Client: A lone histidine sits among the largely hydrophobic residues lining the pocket of my target, a heme NO-binding domain-containing protein from Rhodobacterales.

The target sequence is: MKGMVFTELLGMAETAIGEESVDAILDELELTNDGAYSAVGNYPCRELMMIVGKISDRTGLPADRLQQMFGHHMLRRFSETYPQFFAGKTSLIDMLEAIESEVHVEVRKLYPDAELPCFATRRIGPSEMVMTYRSARPLEAFCHGLIEACATHFGTPAEVERRDIGNGAERAAEFRIRLSG

My starting minibinder is: QEEEEEEEVRRIARRLRRNYLQLFFYLVFDDDDDDDDDSPLNRLLRMAFGALAGRTYRRRRRR

A model of the two together, with the target as the first chain:
Amino acid sequence: MKGMVFTELLGMAETAIGEESVDAILDELELTNDGAYSAVGNYPCRELMMIVGKISDRTGLPADRLQQMFGHHMLRRFSETYPQFFAGKTSLIDMLEAIESEVHVEVRKLYPDAELPCFATRRIGPSEMVMTYRSARPLEAFCHGLIEACATHFGTPAEVERRDIGNGAERAAEFRIRLSG
Amino acid sequence: QEEEEEEEVRRIARRLRRNYLQLFFYLVFDDDDDDDDDSPLNRLLRMAFGALAGRTYRRRRRR
């Protein structure tokens, strides 16, 4: 998992619960590099889950809710840092379809044997789609938050309903996405 | 070898340039626990997003 995910999570946590609380959380966890993360580095996803779990314990918010809120934060921060990547994007549904149909194909060329996440899509109508997330990682709620934030960014209000369909060995969620207006 | 691999990464980056936002999803949902900073995917992400502005989280010293 990319260190940028960790640097943004910890930054958001400091704003929400204060630096002293975050430092205490990091002291309770035996993390790689003592909780110092570089955005370009790679770190175990389990460390993200451990940090989210401690934030959940301290705030009383469910871990799924925290992941969803973090998805909103991440996309907002990303749009501020890389506005050029959002230029010319006009359709939430087309953007989401391209993840699997265009990007997955090219990433597979770099990782032919790796287990990549799956973002399969099926268009139901001009204003409705289903996206199926499949991964070894327990990030369904984070994916939910990212989709909601994308809808907000494109100015296309959407209802996003999540149904967890995983079987314990594989994490999976079905997102029904309906544009309103 | 290394020059040839970097050229392949550049070629893929050019094909994906309209989809760098979508590439972001693989940044956060990568299932591979490989810590290889020189991996082709990691180099692709650095080309797409620059150096990520050298962002680092460091704990402040306790008093």
């Amino acid at each position: 998992m990319k260190g940028m995910v960790f640097t943004e999570l910890l930054g958001m946590a400091e704003t929400a619960i204060g630096e002293e609380s975050v430092d205490a959380i990091l002291d309770e966890l035996e993390l790689t590099n003592d909780g110092a993360y570089s955005a370009v580095g790679n770190y175990p996803c389990r460390e993200l889950m451990m940090i989210v779990g401690k934030i959940s314990d301290r705030t009383g918010l469910p871990a799924d809710r925290l992941q969803q809120m973090f998805g909103h934060h991440m996309l907002r921060r990303f749009s501020e840092t890389y506005p050029q990547f959002f230029a010319g994007k006009t359709s939430l549904i087309d953007m989401l379809e391209a993840i699997e149909s265009e990007v997955h194909v090219e990433v597979r060329k770099l990782y032919p044997d790796a287990e990549l996440p799956c973002f399969a899509t099926r268009r139901i109508g001009p204003s409705e789609m289903v996206m199926t997330y499949r991964s070894a990682r327990p990030l369904e709620a984070f994916c939910h938050g990212l989709i909601e934030a994308c809808a907000t960014h494109f100015g296309t209000p959407a209802e996003v309903e999540r149904r967890d369909i995983g079987n314990g060995a594989e994490r999976a969620a079905e997102f029904r996405i309906r544009l309103s207006g | 070898q290394e020059e040839e691999e970097e050229e392949e990464v550049r070629r893929i980056a050019r094909r994906l340039r309209r989809n760098y936002l979508q590439l972001f999803f693989y940044l956060v949902f990568d299932d591979d626990d490989d810590d290889d900073d020189d991996s082709p995917l990691n180099r692709l992400l650095r080309m797409a997003f620059g150096a990520l502005a050298g962002r680092t989280y460091r704990r402040r010293r306790r008093r």

Consultant: That histidine, the target's His104, hydrogen-bonds to binder Tyr26. The binder's second helix fills the pocket, its first and third helices flank it, and its tail runs along the target's surface. All structures and outcomes here come from computation, not laboratory measurement.

Client: What does F29L do in the first round?

Consultant: It ranks better than the start and is carried forward. Binder position 29, on the second helix, sits against the target's Phe119, Tyr133, Leu139, Phe142, Cys143 and Leu146. Leucine keeps all of these and gives up only target Pro117. Neighboring binder residues gain some packing, so a smaller hydrophobic side chain may let the helix settle more comfortably.

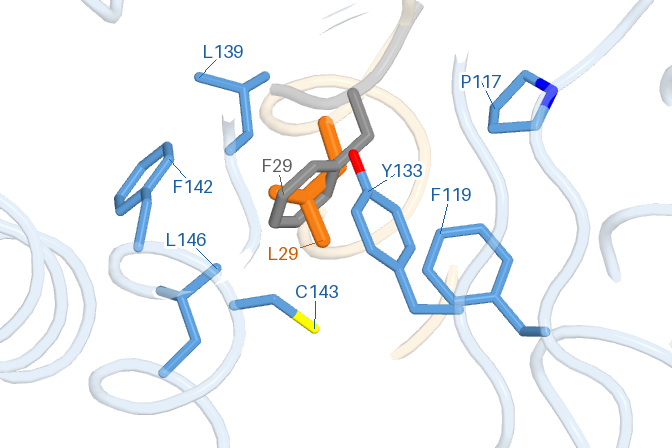
F29L, with the old side chain gray, the new one orange and target residues, including Phe119, Tyr133 and Phe142, blue. Throughout, dashed lines are the polar contacts of just the one model drawn; only those that persist from model to model count as bonds in the text.

Client: And L45W, on the third helix?

Consultant: It scores level with the best design so far and is not kept. Leucine rests against target Lys2, and tryptophan also reaches Met4. The binder's acidic loop meanwhile loses contacts, including a salt bridge to that lysine, which may cancel the gain.

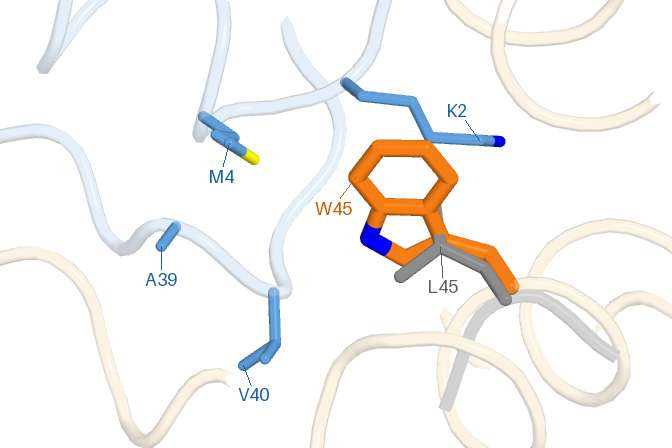
L45W beside target Lys2, Met4, Ala39 and Val40.

Client: What about D32L, R55L and R60F together?

Consultant: They rank far worse. These binder loop residues supply a backbone hydrogen bond to target Met1 and salt bridges to target Glu8 and Glu19 before the change. The variant cannot be placed reliably, so its contacts are unknown. Replacing three charges with greasy groups plausibly suits this polar surface poorly.

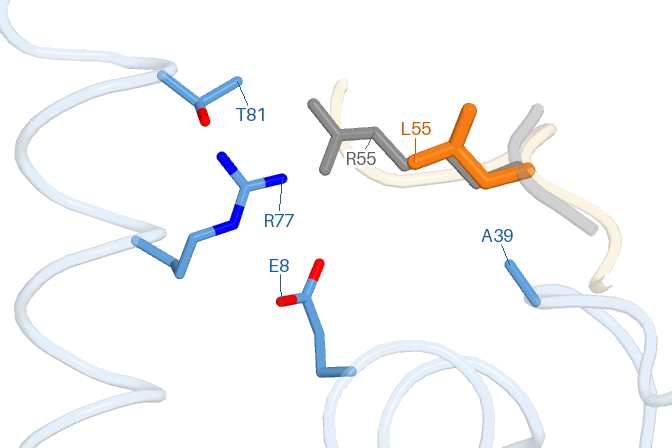
R55L with target Glu8, Ala39, Arg77 and Thr81.

Client: How do Y20R, D30Y and L45W fare?

Consultant: They are predicted to boost binding, and all three stay. Binder Asp30, just past the second helix, hardly meets the target, whereas tyrosine lies against target Leu116 and Pro117, a nonpolar surface suited to a ring. Binder Arg20 retains the contact with target Phe85, and Trp45 again adds target Met4. Since L45W alone is neutral, D30Y is a plausible contributor, but it is not isolated.

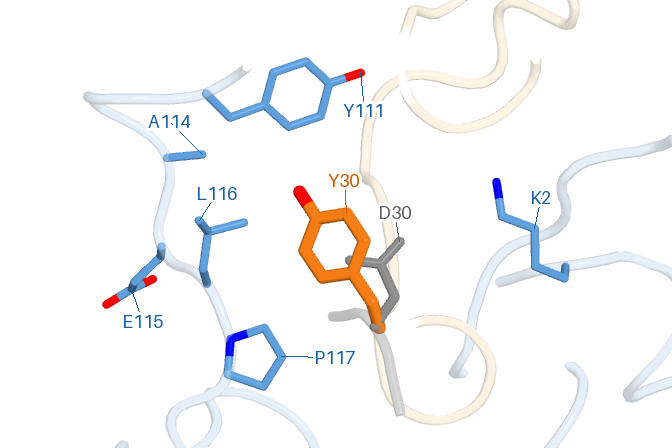
D30Y near target Tyr111, Leu116 and Pro117.

Client: What happens with F24W, R55L and Y57I?

Consultant: Predicted affinity is about the same, so none is adopted. In the pocket, tryptophan keeps phenylalanine's contacts with target Met4, Met74 and Phe78 and adds Leu75 and Leu146. The tail loses its salt bridge to target Glu8 and its hydrogen bonds to Glu14 and Tyr37. Gains and losses may offset each other.

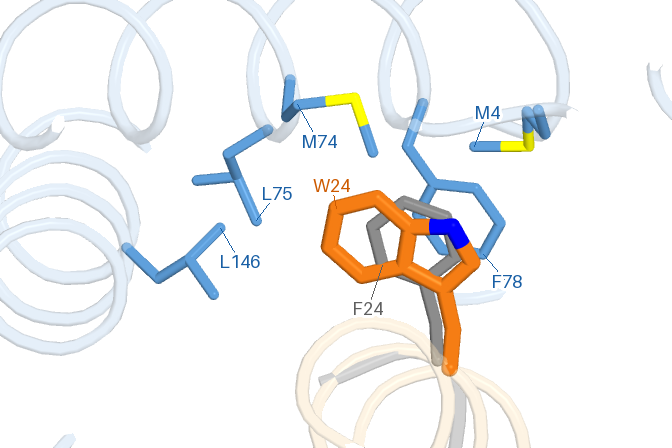
F24W among target Met4, Met74, Leu75, Phe78 and Leu146.

Client: And a round with L29W, D35N and G50F?

Consultant: It scores far below the best design so far. Binder Trp29 touches more than leucine does, and hydrogen-bonds to target Tyr133 and Ser135, yet binder Phe25 loses target Ile99 and Phe119. The bulky ring may displace the helix. The two loop positions have little target contact before or after, though replacing glycine could strain the binder's backbone.

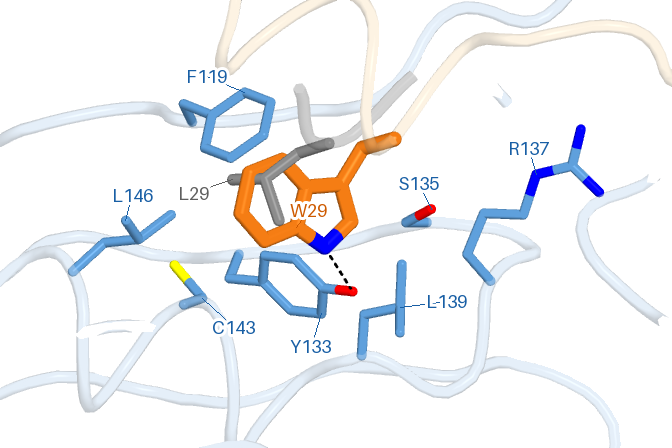
L29W among target Phe119, Tyr133, Ser135 and Leu139.

Client: What comes of F24E, A51I and L52V?

Consultant: That set ranks worse. Binder Glu24 keeps only target Phe78, losing Met4 and Met74, and a charge is probably costly in such oily surroundings. Binder loop positions 51 and 52 also loosen their hold on target Tyr82, so the blame may be shared.

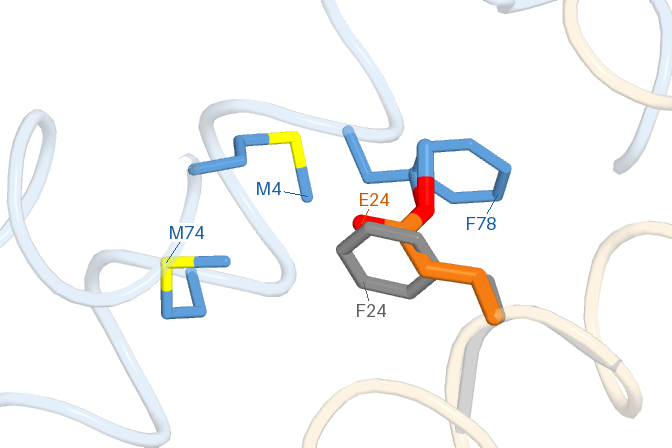
F24E beside target Met4, Met74 and Phe78.

Client: How about D31Y, L41M and W45Q?

Consultant: They are predicted to diminish binding. Binder Asp31 forms a salt bridge with target Arg137 and hydrogen-bonds to the backbone of Met1 and Cys45. Tyrosine trades these for contacts around target Glu115, with no charge to pair with the arginine. Binder Met41 packs much as leucine does, while Gln45 loses target Met4. The lost aspartate network is one likely cause.

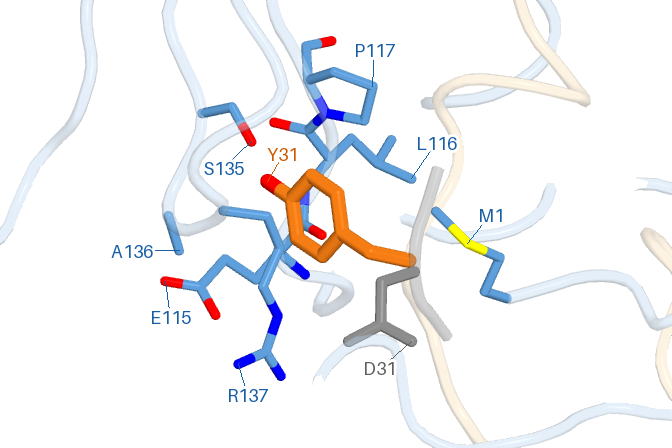
D31Y with target Met1, Glu115, Pro117 and Arg137.

Client: What do F24M, L41E and Y57E give?

Consultant: Predicted affinity is higher, making this the best design so far. Flexible binder Met24 lies against target Phe78 and Phe86, keeping that position hydrophobic. On the third helix, position 41 switches from target Val107 and Tyr111 to Met1 and a hydrogen bond with the Lys2 backbone. Binder Glu57 gives up most of tyrosine's contacts. Which edit drives the gain is unclear.

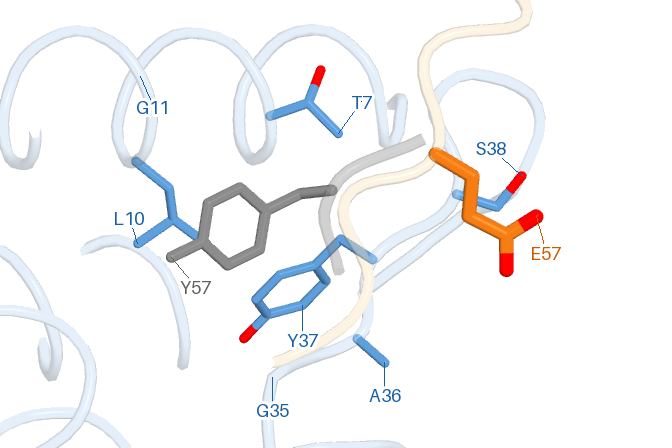
Y57E near target Thr7, Leu10, Tyr37 and Ser38.

Client: And L29F, W45F and T56R?

Consultant: The variant ranks worse. Binder Phe29 regains target Pro117, but binder Tyr30 loses it. Binder Phe45 keeps tryptophan's partners, and Arg56 puts a positive charge near target Arg77, where threonine has no lasting contact. The result fits the earlier preference for leucine at 29, though repulsion may contribute.

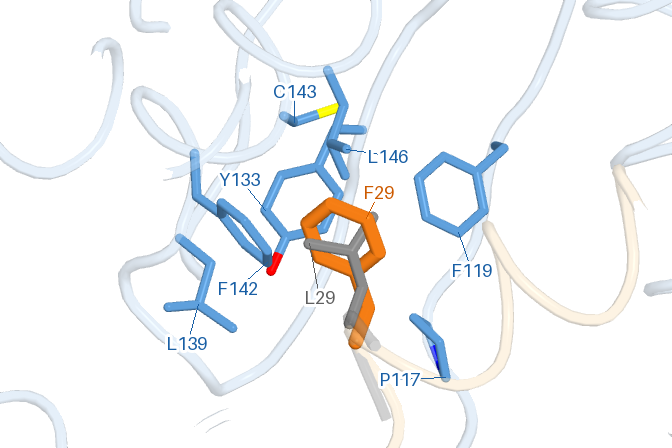
L29F among target Pro117, Phe119, Tyr133 and Phe142.

Client: What does E41Y do alone?

Consultant: It scores below the best design so far. Tyrosine keeps the hydrogen bond to the target's Lys2 backbone and adds packing with Lys2 and Asn42. However, binder Asp31 loses hydrogen bonds to target Cys45 and Arg137, suggesting that the ring disturbs the nearby loop.

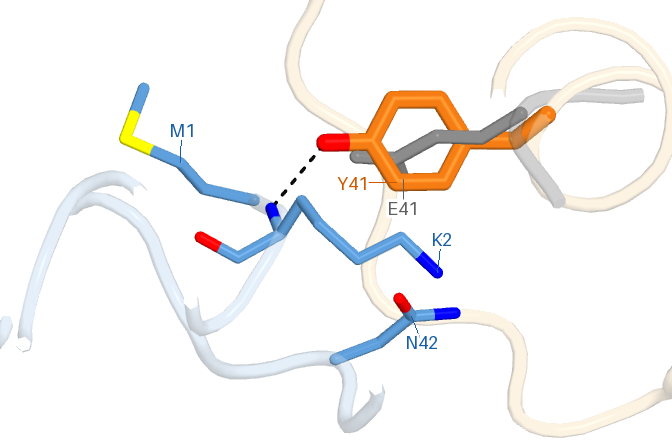
E41Y beside target Met1, Lys2 and Asn42.

Client: What about Q22W, M24W and E57S?

Consultant: Predicted affinity is far lower. Binder Gln22, on the second helix, fits against target Met95, Ala98 and Ile99, while tryptophan keeps only Met95. Binder Trp24 gains pocket contacts, and position 57 remains loosely engaged. Tryptophan at 24 also appears in a neutral round, so suspicion falls on Q22W, or on crowding from two large rings.

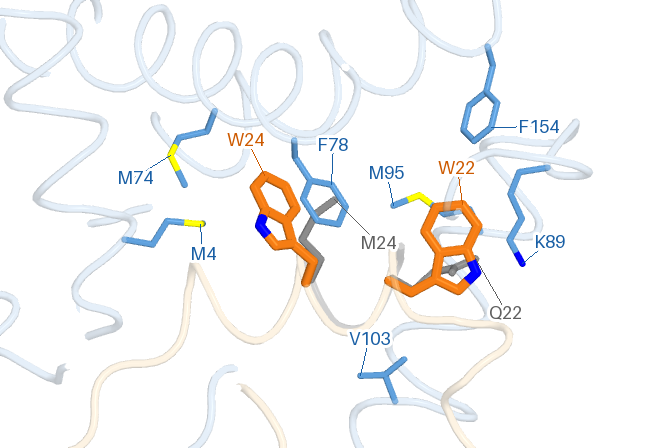
Q22W and M24W with target Met4, Met74, Phe78 and Met95.

Client: How does a round of W45E, R58M and R62H go?

Consultant: It ranks worse. Binder Glu45 gains a salt bridge to target Lys2 but loses Met4. In the tail, Met58 settles against target Ala36, Tyr37 and Ser38, and binder His62 against target Glu19, where the arginines only graze the surface. These additions apparently fail to repay losses that include packing by binder Leu16 and Val28.

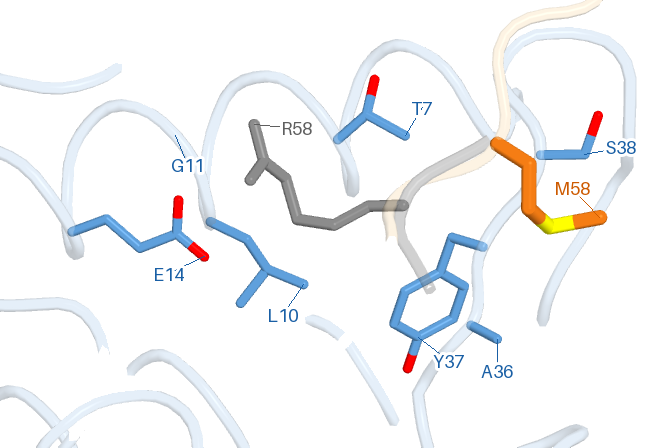
R58M near target Ala36, Tyr37 and Ser38.

Client: And Q22R, D32P and E57H?

Consultant: They are predicted to diminish binding sharply. Binder Arg22 keeps glutamine's packing and adds a salt bridge to target Glu102, binder His57 gains a hydrogen bond to target Glu14, and position 32 remains peripheral. These contacts do not explain the drop. Partly burying arginine, or stiffening the loop with proline, might.

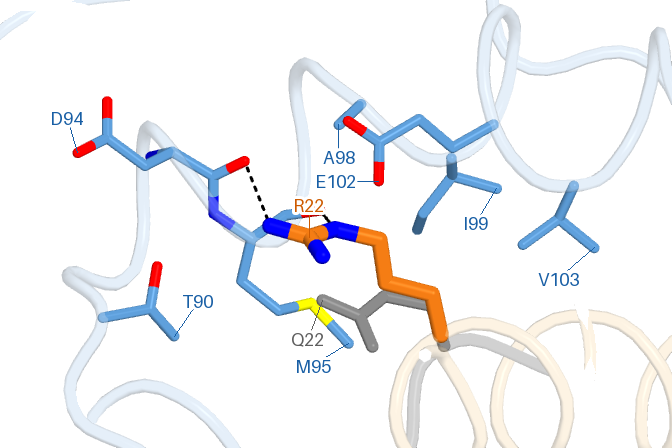
Q22R beside target Asp94, Met95, Ile99 and Glu102.

Client: What follows from R18A, F25S and Y30F?

Consultant: The design scores far below the best design so far, and no trustworthy bound arrangement emerges. Binder Phe25 normally nestles among target Ile99, Phe119, Cys143, Leu146, Ile147 and Cys150, a space that small, polar serine cannot fill. That seems the likeliest cause, since binder Arg18 is marginal and position 30 stays aromatic.

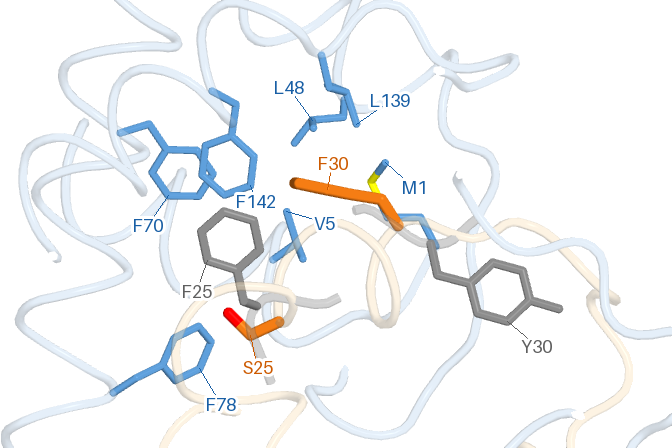
F25S and Y30F with target Met1, Val5, Phe78 and Phe142.

Client: What about I12W, on the first helix?

Consultant: It ranks far worse. Isoleucine fits against target Glu106, Lys109 and Leu110. Tryptophan adds a hydrogen bond to Glu106 but loses Lys109, and binder Val9 and Leu16 also lose packing. The large ring probably wedges the two helices apart.

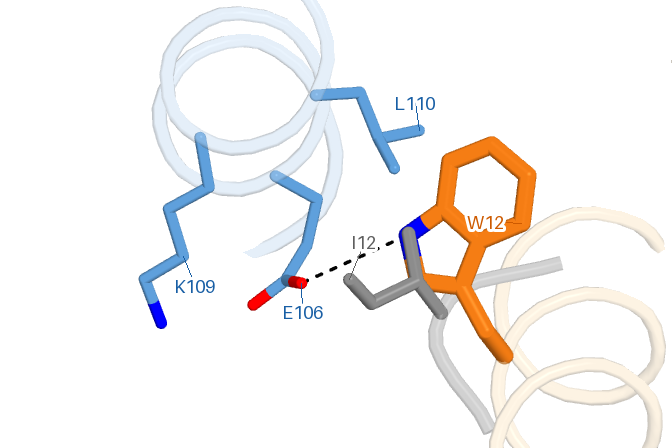
I12W against target Glu106, Lys109 and Leu110.

Client: How do L21V, L29W and R60E turn out?

Consultant: Predicted affinity is much lower. Binder Trp29 again gains hydrogen bonds while binder Phe25 loses target Phe119, supporting the idea of crowding. Binder Val21 keeps leucine's partners and adds target Phe85. Binder Glu60 forfeits arginine's salt bridge to target Asp27, so charge reversal beside an acidic patch may also hurt.

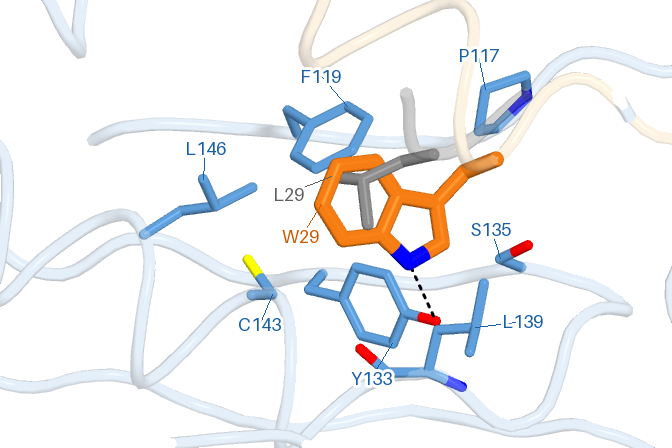
L29W with target Pro117, Phe119, Tyr133 and Ser135.

Client: And E57N?

Consultant: It ranks about the same and is not kept. Where glutamate only brushes the surface, asparagine meets target Leu10, Ala36 and Tyr37 and hydrogen-bonds to the backbone there. Extra contacts at this tail position seem to count for little.

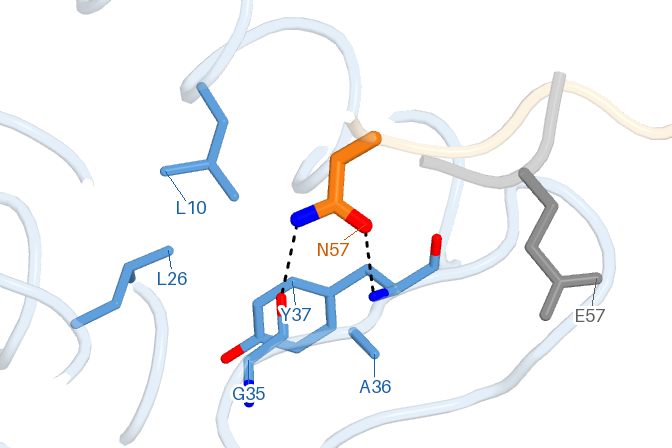
E57N near target Leu10, Gly35, Ala36 and Tyr37, with the old binder superimposed on the new pose.

Client: Which design is best overall?

Consultant: The one carrying Y20R, F24M, F29L, D30Y, L41E, L45W and Y57E. It ranks far better than the start, and its interface is predicted with confidence.

Its sequence is: QEEEEEEEVRRIARRLRRNRLQLMFYLVLYDDDDDDDDSPENRLWRMAFGALAGRTERRRRRR

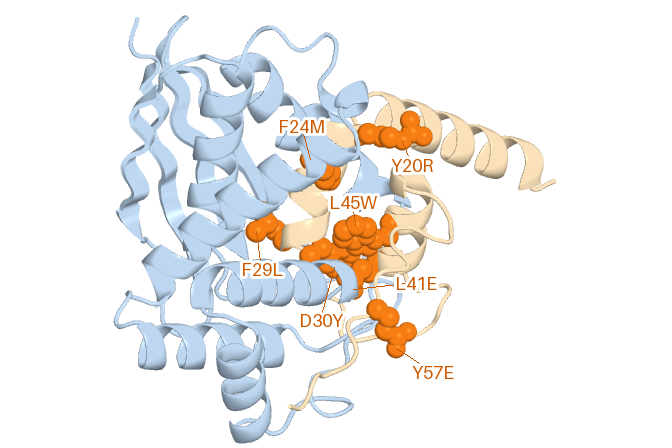
The whole final complex, with the target pale blue, the binder pale orange and side chains that differ from the start as orange spheres.

Client: So what does this target want from a binder?

Consultant: The predictions favor a second helix that fills the hydrophobic pocket without overfilling it. On the binder, that means phenylalanine at 25, leucine rather than an aromatic at 29, a nonpolar residue such as methionine at 24, and glutamine at 22. Binder Tyr26 and Val28 also sit centrally, though neither is varied.

Around that core, they favor compact isoleucine at 12, tyrosine at 30, aspartate at 31 facing target Arg137, and glutamate over tyrosine at 41. Single edits support the preferences at 12, 29 and 41, while the rest are inferred from combinations. Tail position 57 appears more forgiving.

They argue against tryptophan at 12, 22 or 29, a charge at 24, a small polar residue at 25, and removing binder Arg60 from its acidic patch. Added contacts often bring no predicted benefit, especially when neighboring residues lose their packing.